Designing an antibody against a bacterial HxlR-type protein

The target, a bacterial HTH hxlR-type domain-containing protein: MVAKVEHRNRTGCPVACALDIIGDHWTLLIIRNLMFLGLHEYKEMLETEEQISSNILTLRLKMLQEAGLIASASHPESKRRKLYYLTPTGKDLIHVLVPLVLWSRRNLREHLRIPKDIDHLLETDPQAFLQETLQRLSDWERINLKTLQ

The starting antibody Fv, heavy and light variable domains: VH: DVQLQESGPSLVKPSQTLSLTCSVTGDSITNMLLSWIRKFPGNRLEYMGYVDSNGDTDYNPSLKSRISITRDTSKNQYYLDLNSVTTEDTATYYCANYGGEYWGQGTLVTVSA VL: DIVLTQSPATLSVTPGNSVSLSCRASQSIKIFFHWYQQKSHESPRLLIKYAFVRASGIPSRFRGRGRGTRFRLSINSVETEDFGMYFCQQSLNDLYTFGGGTKLEIK

The two are predicted to dock like this:
């Protein structure tokens, strides 16, 4: 943990700066859980197929909150449960993740398991996939965060 | 404006092949992920299979030995063939896109001697 | 196979009252869950996609909620045009499955 702070902005390279935040194995998978899979609770993220450890998940969620990419709120039905969600800066990572998925579709095809309707949309209209995802995230916020406008 | 319409016989004898056509207007079937779904008496819906934009298919395992979905891109049509039918295949058959945004009106097919 | 179990099988309601329909999945399907309506002599109509997003043209009295294994459809102030069958459907895997349906009928 301590070493990661020491590497920020060392060169000013945009790729290097981004990797200081998202460049480990788990960070983008946690973003994926929130962005694409609708997993907003700690326990749900522990139960993903990649089997992230609780120690790693806790540290990454804390780092992501400190970086301003995610936030948490009390569950509307239980004060003991937290809901994690993407901030506007965190949602902006869709412009990184969708191209990454498309790169994987082109170069790693035989290793992938993508639900067929999503795979079809990524093939024929990836911009629509992106916009539908953003709309769903917005709808989730309206339902679950109940902030006054 | 995408529209789907089923056509084919309303009566098929047991052991024969049930063959249906779905005619698509408003978009090319090469841009679509297209499926067949049936509704049995008693309102149970069963997903049968799909053909994708590349012409590749996948089928419900319960039907896999009897079903074939094909397409003709020059006519903008896709087809269902269900072999060796029994009276238990009596249902209303729908063509639909895989995501369920567009459905045909449905065609009742009765299997009886 | 992912089995979807709908309850109740039949729900009788006086127009103007509100109702809630349930669908339970045999395993977690996250948010890959959808609701359809089918009125008499009509084709199925997509109502709610991804558990809570209303499809185009669907009135706001239809609201979906849930994730994982438990999902609900609420209809506030039921109108006479709302009577018919309601089906849930999962899209987590390529073998789509449907629930057995809930018939919404006039009391």
């Amino acid at each position: 943990m301590v070493a990661k702070v020491e590497h920020r902005n060392r060169t000013g390279c945009p790729v290097a700066c981004a990797l200081d935040i998202i460049g480990d194995h788990w960070t983008l998978l946690i973003i994926r859980n929130l962005m694409f899979l609708g997993l907003h609770e700690y326990k749900e993220m522990l139960e993903t197929e990649e089997q992230i450890s609780s120690n790693i998940l806790t540290l990454r969620l804390k780092m992501l909150q400190e970086a301003g990419l995610i936030a948490s709120a009390s569950h509307p039905e239980s004060k003991r449960r937290k809901l994690y969600y993407l901030t506007p800066t965190g949602k902006d990572l869709i412009h990184v993740l969708v191209p990454l998925v498309l790169w994987s579709r082109r170069n790693l095809r035989e290793h992938l398991r993508i639900p067929k309707d999503i795979d079809h949309l990524l093939e024929t209209d990836p911009q629509a996939f992106l916009q539908e995802t953003l709309q769903r995230l917005s709808d989730w916020e309206r339902i679950n965060l109940k902030t006054l406008q | 404006d995408v529209q789907l319409q089923e056509s084919g016989p309303s009566l098929v004898k047991p052991s024969q092949t049930l063959s249906l056509t779905c005619s698509v207007t408003g978009d090319s079937i090469t841009n679509m992920l297209l499926s067949w779904i049936r509704k049995f008496p008693g309102n149970r819906l069963e997903y049968m299979g799909y053909v994708d934009s590349n012409g590749d298919t996948d089928y419900n395992p319960s039907l896999k030995s009897r079903i074939s979905i094909t397409r003709d891109t020059s006519k903008n049509q896709y087809y269902l063939d269900l072999n060796s039918v029994t009276t238990e295949d009596t249902a209303t058959y729908y063509c639909a896109n895989y995501g369920g945004e567009y459905w045909g009106q449905g065609t009742l097919v009765t299997v009886s001697a | 196979d992912i089995v979807l179990t709908q309850s109740p099988a039949t729900l009788s309601v006086t127009p103007g009252n509100s109702v809630s329909l349930s669908c339970r999945a045999s395993q977690s399907i996250k948010i890959f869950f959808h609701w359809y309506q089918q009125k008499s002599h009509e084709s199925p109509r997509l109502l709610i996609k991804y558990a809570f997003v209303r499809a185009s043209g669907i009135p706001s009295r239809f609201r979906g909620r849930g994730r994982g294994t438990r999902f609900r459809l609420s209809i506030n102030s039921v109108e006479t045009e709302d009577f018919g069958m309601y089906f849930c459907q999962q899209s987590l895997n390529d073998l789509y499955t449907f629930g057995g349906g809930t018939k919404l009928e006039i009391k």

Numbering runs sequentially along each chain. Residues marked heavy or light belong to the antibody. All structures and binding effects described here are computed predictions, not laboratory measurements.

The site spans several target helices and nearby loops. At the start, the heavy chain gathers around target Lys116, Asp117 and His120, with heavy Asp52 forming a salt bridge to the lysine. Light CDR-L1 covers target Leu37, CDR-L2 lies against the helix carrying target Arg136, and CDR-L3 reaches target Lys116 and Asp117. Light Arg67, in the framework, pairs with target Glu41 and Glu44. Each variant is built on and compared with the parent, the best design up to that point.

Q: What does heavy N54H, in CDR-H2, do?

A: Predicted binding is improved. Heavy Asn54 has no steady contact, whereas histidine packs against target Glu123 and hydrogen-bonds to it. The larger polar ring probably bridges a gap to the carboxylate. Although light Phe32 loses touch with target Ile118, this variant becomes the parent.

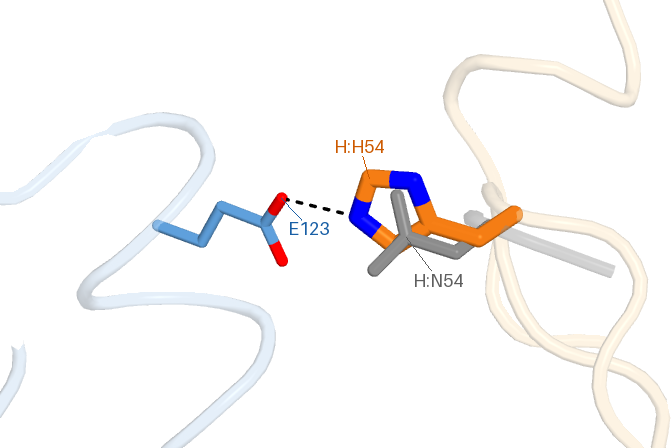
Heavy N54H beside target Glu123, with the old side chain gray, the new one orange and target residues blue. Here and below, any dashes link polar atoms that lie close in one sampled model; the description keeps to bonds found in a majority of the models.

Q: How does heavy D52S + H54M + Y98D with light Y50Q fare?

A: It is far inferior by the score and is discarded. The model cannot place it reliably, so only the parent's contacts offer clues. The replacements remove the side chains that pair with target Lys116 and Glu123, along with tyrosines resting on Lys116, Asp117 and Arg136. Heavy Asp98, in CDR-H3, might also repel target Asp117, but no single cause can be isolated.

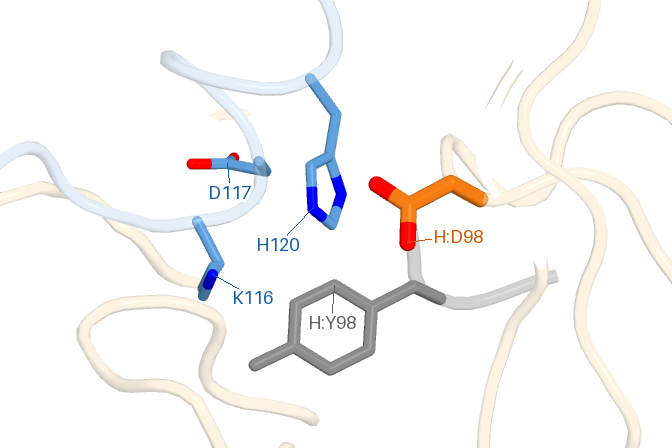
Heavy Y98D with target Lys116, Asp117 and His120.

Q: What follows from light V53L, in CDR-L2?

A: It is predicted to weaken binding greatly, so valine stays. Valine rests on target Arg136, while leucine meets Glu132 and Gln135 instead. Light Tyr50 also leaves Arg136 for target Asp117 and Ile118, and light Phe52 loses target Asp139. The longer side chain seems to shift the loop, and a new salt bridge from light Lys49 to target Glu132 does not compensate.

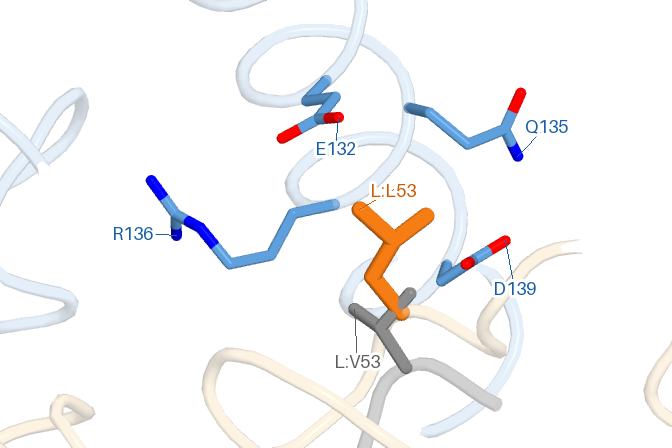
Light V53L with target Glu132, Gln135, Arg136 and Asp139.

Q: Where does heavy L33A + D52I with light K30D + Y50F lead?

A: Predicted binding is sharply reduced, and the parent stands. No dependable pose emerges. In the parent, heavy Leu33 and Asp52 flank target Lys116, light Lys30 lies on target Leu37 and Leu39, and light Tyr50 meets target Arg136. Removing packing and a salt bridge while putting an acid beside leucines could all contribute.

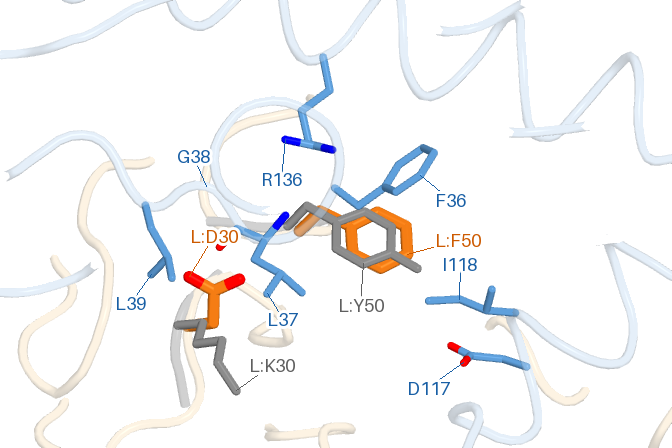
Light K30D + Y50F laid onto the parent's pose, with target Leu37, Leu39 and Arg136 among the residues drawn.

Q: What about light I31L, in CDR-L1?

A: Predicted binding is essentially unchanged. Leucine covers target Leu37, Gly38 and Arg136 just as isoleucine does, as might be expected of an equally large hydrophobic group. Light Phe32 regains target Ile118, while light Tyr96 loses its hydrogen bond to target Asp117. The parent is retained.

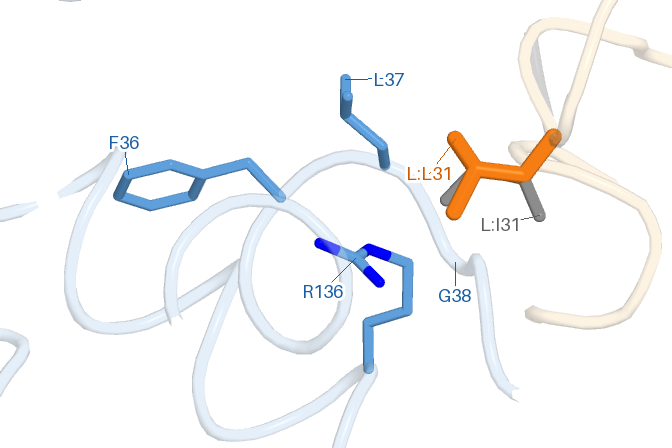
Light I31L with target Phe36, Leu37, Gly38 and Arg136.

Q: How does heavy L33M with light Y50K compare?

A: It is far inferior by the score, with no trustworthy pose, and is dropped. Lysine would bring a positive charge to where light Tyr50 meets target Arg136. Methionine might also fit less well than heavy Leu33 against target Lys116 and His120. Either could be responsible.

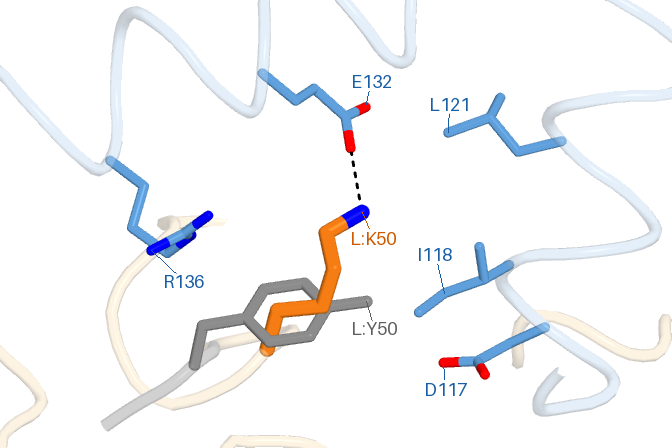
Light Y50K with target Asp117, Ile118, Leu121, Glu132 and Arg136.

Q: What is the effect of heavy T30S with light K30Y?

A: The pair is predicted to strengthen binding and is carried forward. Heavy position 30, in CDR-H1, makes no steady contact in either form. Light Tyr30 lies on target Leu37 and Leu39, as lysine did, but an aromatic ring plausibly suits these hydrophobic neighbors better. Light Phe32 gains target Pro115 and Ile118, while light Asp94 loses its hydrogen bond to the target Lys116 backbone. Tyrosine is the likelier contributor, though it is not tested alone.

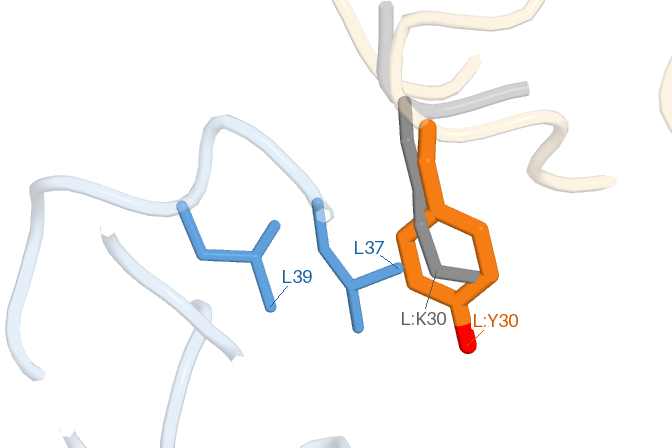
Light K30Y with target Leu37 and Leu39.

Q: What happens with light I31V + F52V?

A: Predicted binding stays about level, so the parent remains. Light Val31 keeps target Leu37 and Arg136 but loses Gly38. Light Val52, in CDR-L2, keeps target Arg136, Asp139 and Ile143 but loses Trp140. New packing elsewhere, including light Tyr50 on target Ile118 and light Arg67 on target His40, may offset the smaller side chains.

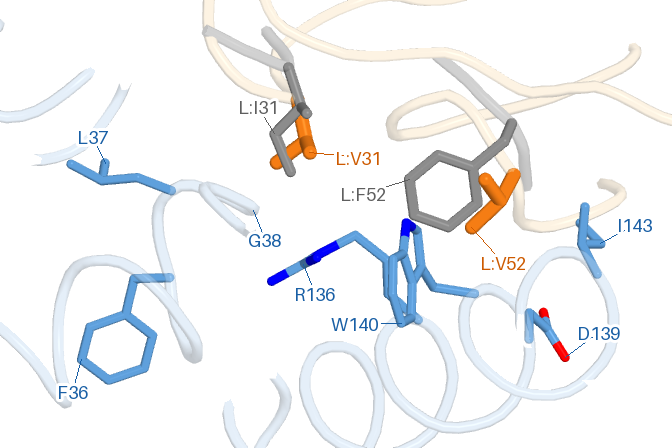
Light F52V + I31V with target residues including Leu37, Arg136, Asp139, Trp140 and Ile143.

Q: And light Y30W + D94W?

A: This variant is far inferior by the score and is set aside. Light Trp30 reaches the same target leucines as tyrosine. Light Trp94, in CDR-L3, only grazes target Lys116, much as aspartate did, and light Tyr96 loses its bond to target Asp117. These small differences hardly explain the drop, though bulk or the loss of an acid near Lys116 may matter.

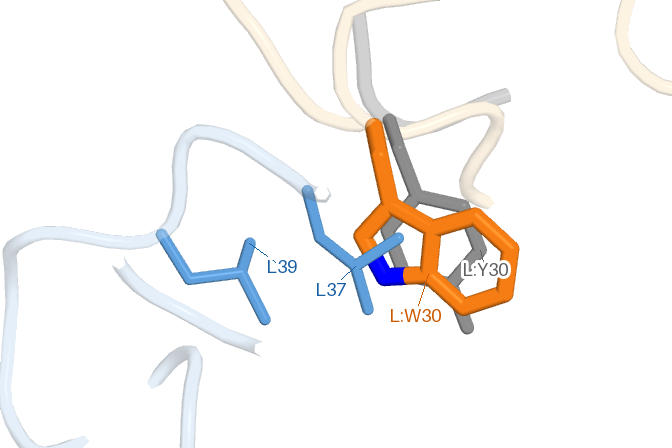
Light Y30W with target Leu37 and Leu39.

Q: What comes of heavy N31S + Y98G?

A: Predicted binding is about the same, and neither replacement is kept. Heavy position 31, in CDR-H1, bonds to target His120 through its backbone, which serine can do equally well. Heavy Gly98 gives up the tyrosine's packing on target Lys116 and only brushes Asp117, but heavy Leu33 and Asp52 add packing on that pair. The ring appears dispensable in this setting.

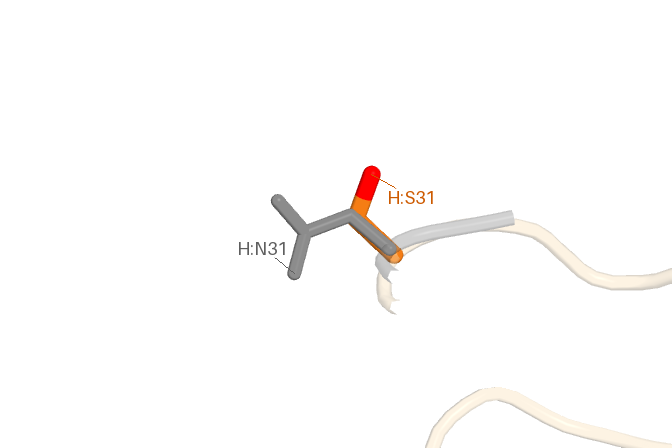
Heavy N31S, with no target residue close enough to be drawn.

Q: How does light Y30I + Y50W perform?

A: Predicted binding is greatly reduced, leaving the parent in place. Light Ile30 holds target Leu37 but loses Leu39. Light Trp50 keeps target Arg136 and adds Ile118, yet lacks tyrosine's hydroxyl and needs more room. Poorer cover of the leucines, a poorer fit at position 50, or both may be at work.

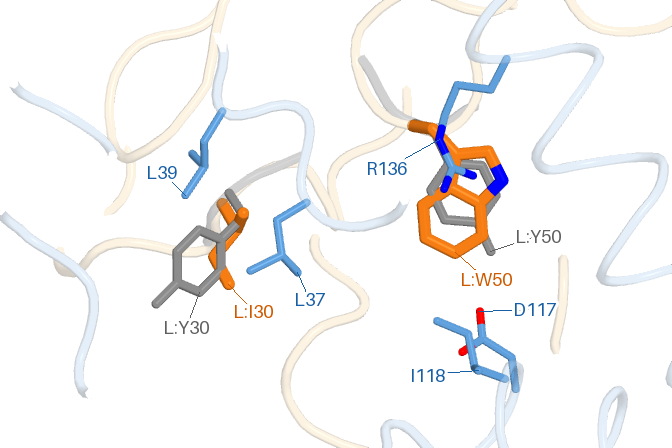
Light Y50W + Y30I with target Leu37, Leu39, Asp117, Ile118 and Arg136.

Q: What does light I31V do alone?

A: It is predicted to weaken binding and is not adopted. Valine touches only target Leu37, losing Gly38 and Arg136. It did reach Arg136 alongside light F52V, which suggests that the cost of shortening this side chain depends on its neighbors.

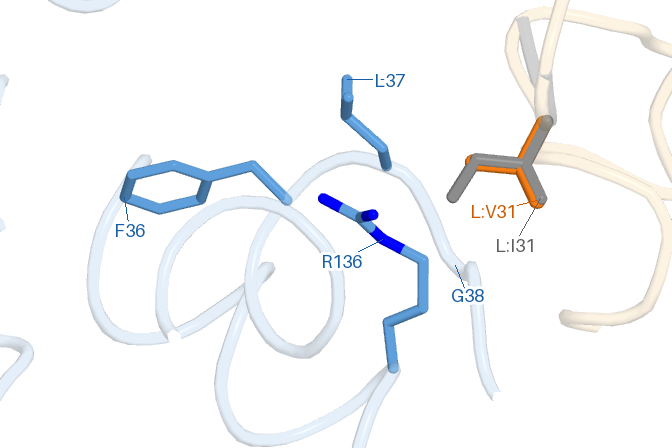
Light I31V with target Phe36, Leu37, Gly38 and Arg136.

Q: What about light L92I, in CDR-L3?

A: Predicted binding is effectively unchanged, and leucine stays. Both side chains merely skim target Pro115, so moving the branch point probably matters little.

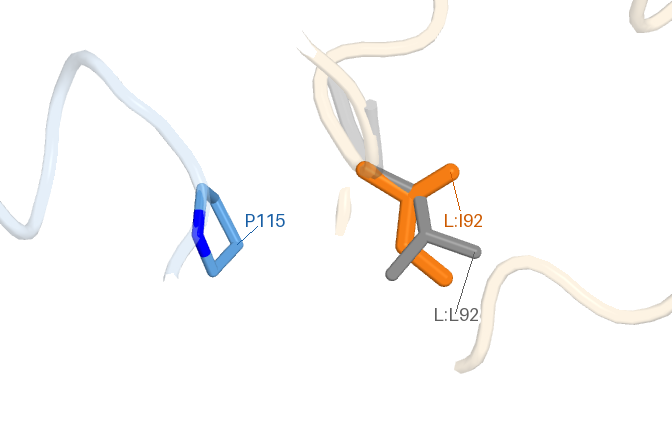
Light L92I beside target Pro115.

Q: How does light I31L behave in the current parent, which has light Tyr30?

A: Once more, predicted binding is about unchanged. Leucine preserves the packing on target Leu37, Gly38 and Arg136, so the two isomers look interchangeable here. Isoleucine is retained.

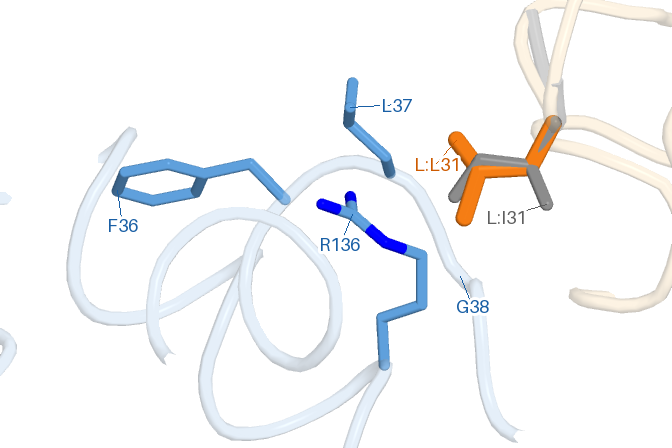
Light I31L shown against target Phe36, Leu37, Gly38 and Arg136.

Q: What results from light F32Y + V53E?

A: The pair is far inferior by the score and is rejected. Light Tyr32, in CDR-L1, keeps target Pro115 but loses Leu37 and Ile118, perhaps because a hydroxyl sits poorly among them. Light Glu53 forms a salt bridge with target Arg136 but also comes near the like charge of Asp139. Heavy His54 loses its packing on target Glu123 as well. The two replacements' effects cannot be separated.

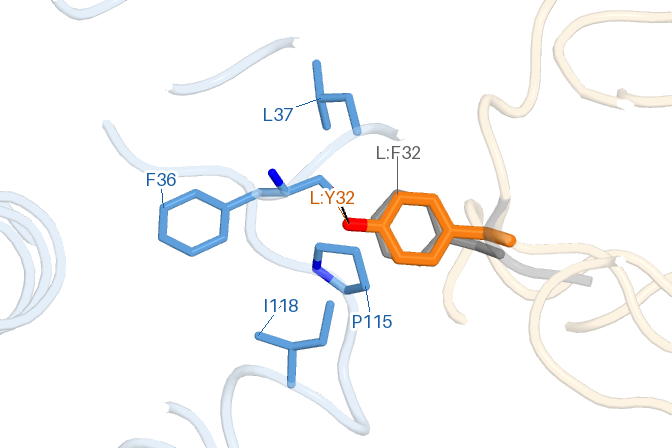
Light F32Y with target Phe36, Leu37, Pro115 and Ile118.

Q: How does light I31V + F52V + N93D + Y96L compare?

A: It is superior by the score and becomes the parent. The valines make the same contacts as when paired earlier, again giving up target Gly38 and Trp140. In CDR-L3, light position 93 has no steady contact before or after, and light Leu96 forfeits tyrosine's hydrogen bond to target Asp117. Light Asp94, however, regains its bond to the target Lys116 backbone. Since the valines alone were neutral, the gain seems to need one or both CDR-L3 replacements, perhaps through a change in the loop's fit.

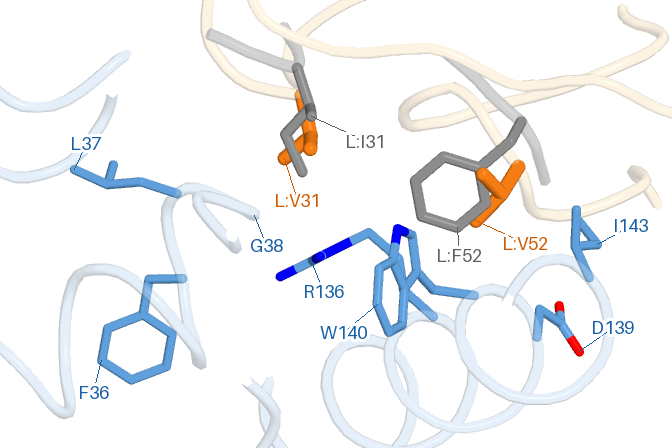
Light F52V + I31V among target residues including Leu37, Gly38, Arg136, Trp140 and Ile143.

Q: What does heavy S53Q, in CDR-H2, do?

A: Predicted binding is about unchanged, so serine stays. Serine makes only glancing contact with target His120 and Glu123, whereas glutamine packs on both and hydrogen-bonds to Glu123. The added contacts bring no clear benefit, possibly because ordering a flexible side chain has its own cost.

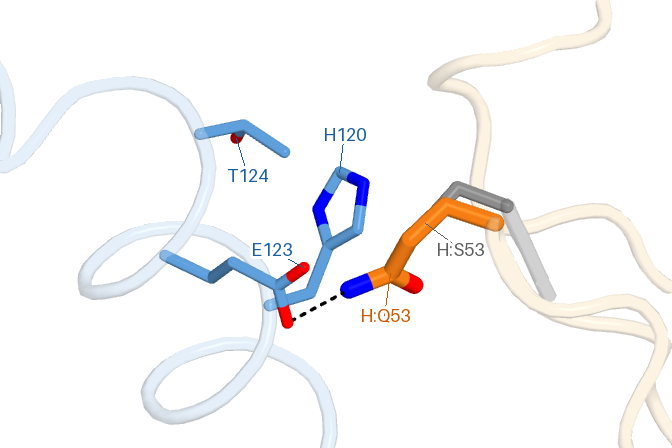
Heavy S53Q with target His120, Glu123 and Thr124.

The best design overall carries heavy T30S + N54H and light K30Y + I31V + F52V + N93D + Y96L. It is far superior to the start by the score, and its interface is predicted with confidence.

Its sequence: VH: DVQLQESGPSLVKPSQTLSLTCSVTGDSISNMLLSWIRKFPGNRLEYMGYVDSHGDTDYNPSLKSRISITRDTSKNQYYLDLNSVTTEDTATYYCANYGGEYWGQGTLVTVSA VL: DIVLTQSPATLSVTPGNSVSLSCRASQSIYVFFHWYQQKSHESPRLLIKYAVVRASGIPSRFRGRGRGTRFRLSINSVETEDFGMYFCQQSLDDLLTFGGGTKLEIK

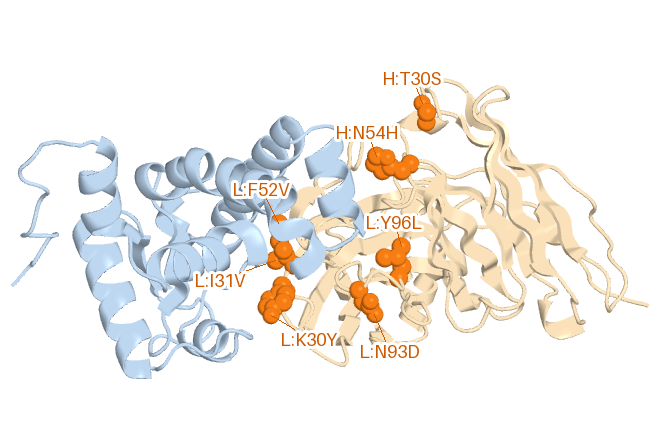
The whole final complex, with the target pale blue, the antibody pale orange and side chains that differ from the start as orange spheres.

On the heavy side, the predictions favor enclosing target Lys116 with Leu33, Tyr50 and an acid at position 52, supported by light Asp94. They also favor a hydrogen-bonding histidine at heavy 54 for target Glu123. Heavy 31 works through its backbone, and heavy 53 and 98 appear more tolerant.

On the light side, they favor tyrosine at 30 over target Leu37 and Leu39, and phenylalanine at 32 against target Leu37, Pro115 and Ile118. Light Tyr50 ends up bonding to target Asp117 and packing on Ile118, and every variant replacing it is far inferior by the score, though always with other changes present. The target Arg136 helix suits a compact valine at light 53, while light Arg67 complements target Glu41 and Glu44. Light 31 takes isoleucine or leucine, or valine together with light Val52, and that valine pair does best with light Asp93 and Leu96.

The predictions argue against leucine at light 53 and against shortening light 31 alone. With less certainty, they discourage tryptophan at light 30, 50 or 94, added polarity at light 32 or 53, and removing the acids around target Lys116. An extra contact or salt bridge does not by itself ensure better predicted binding.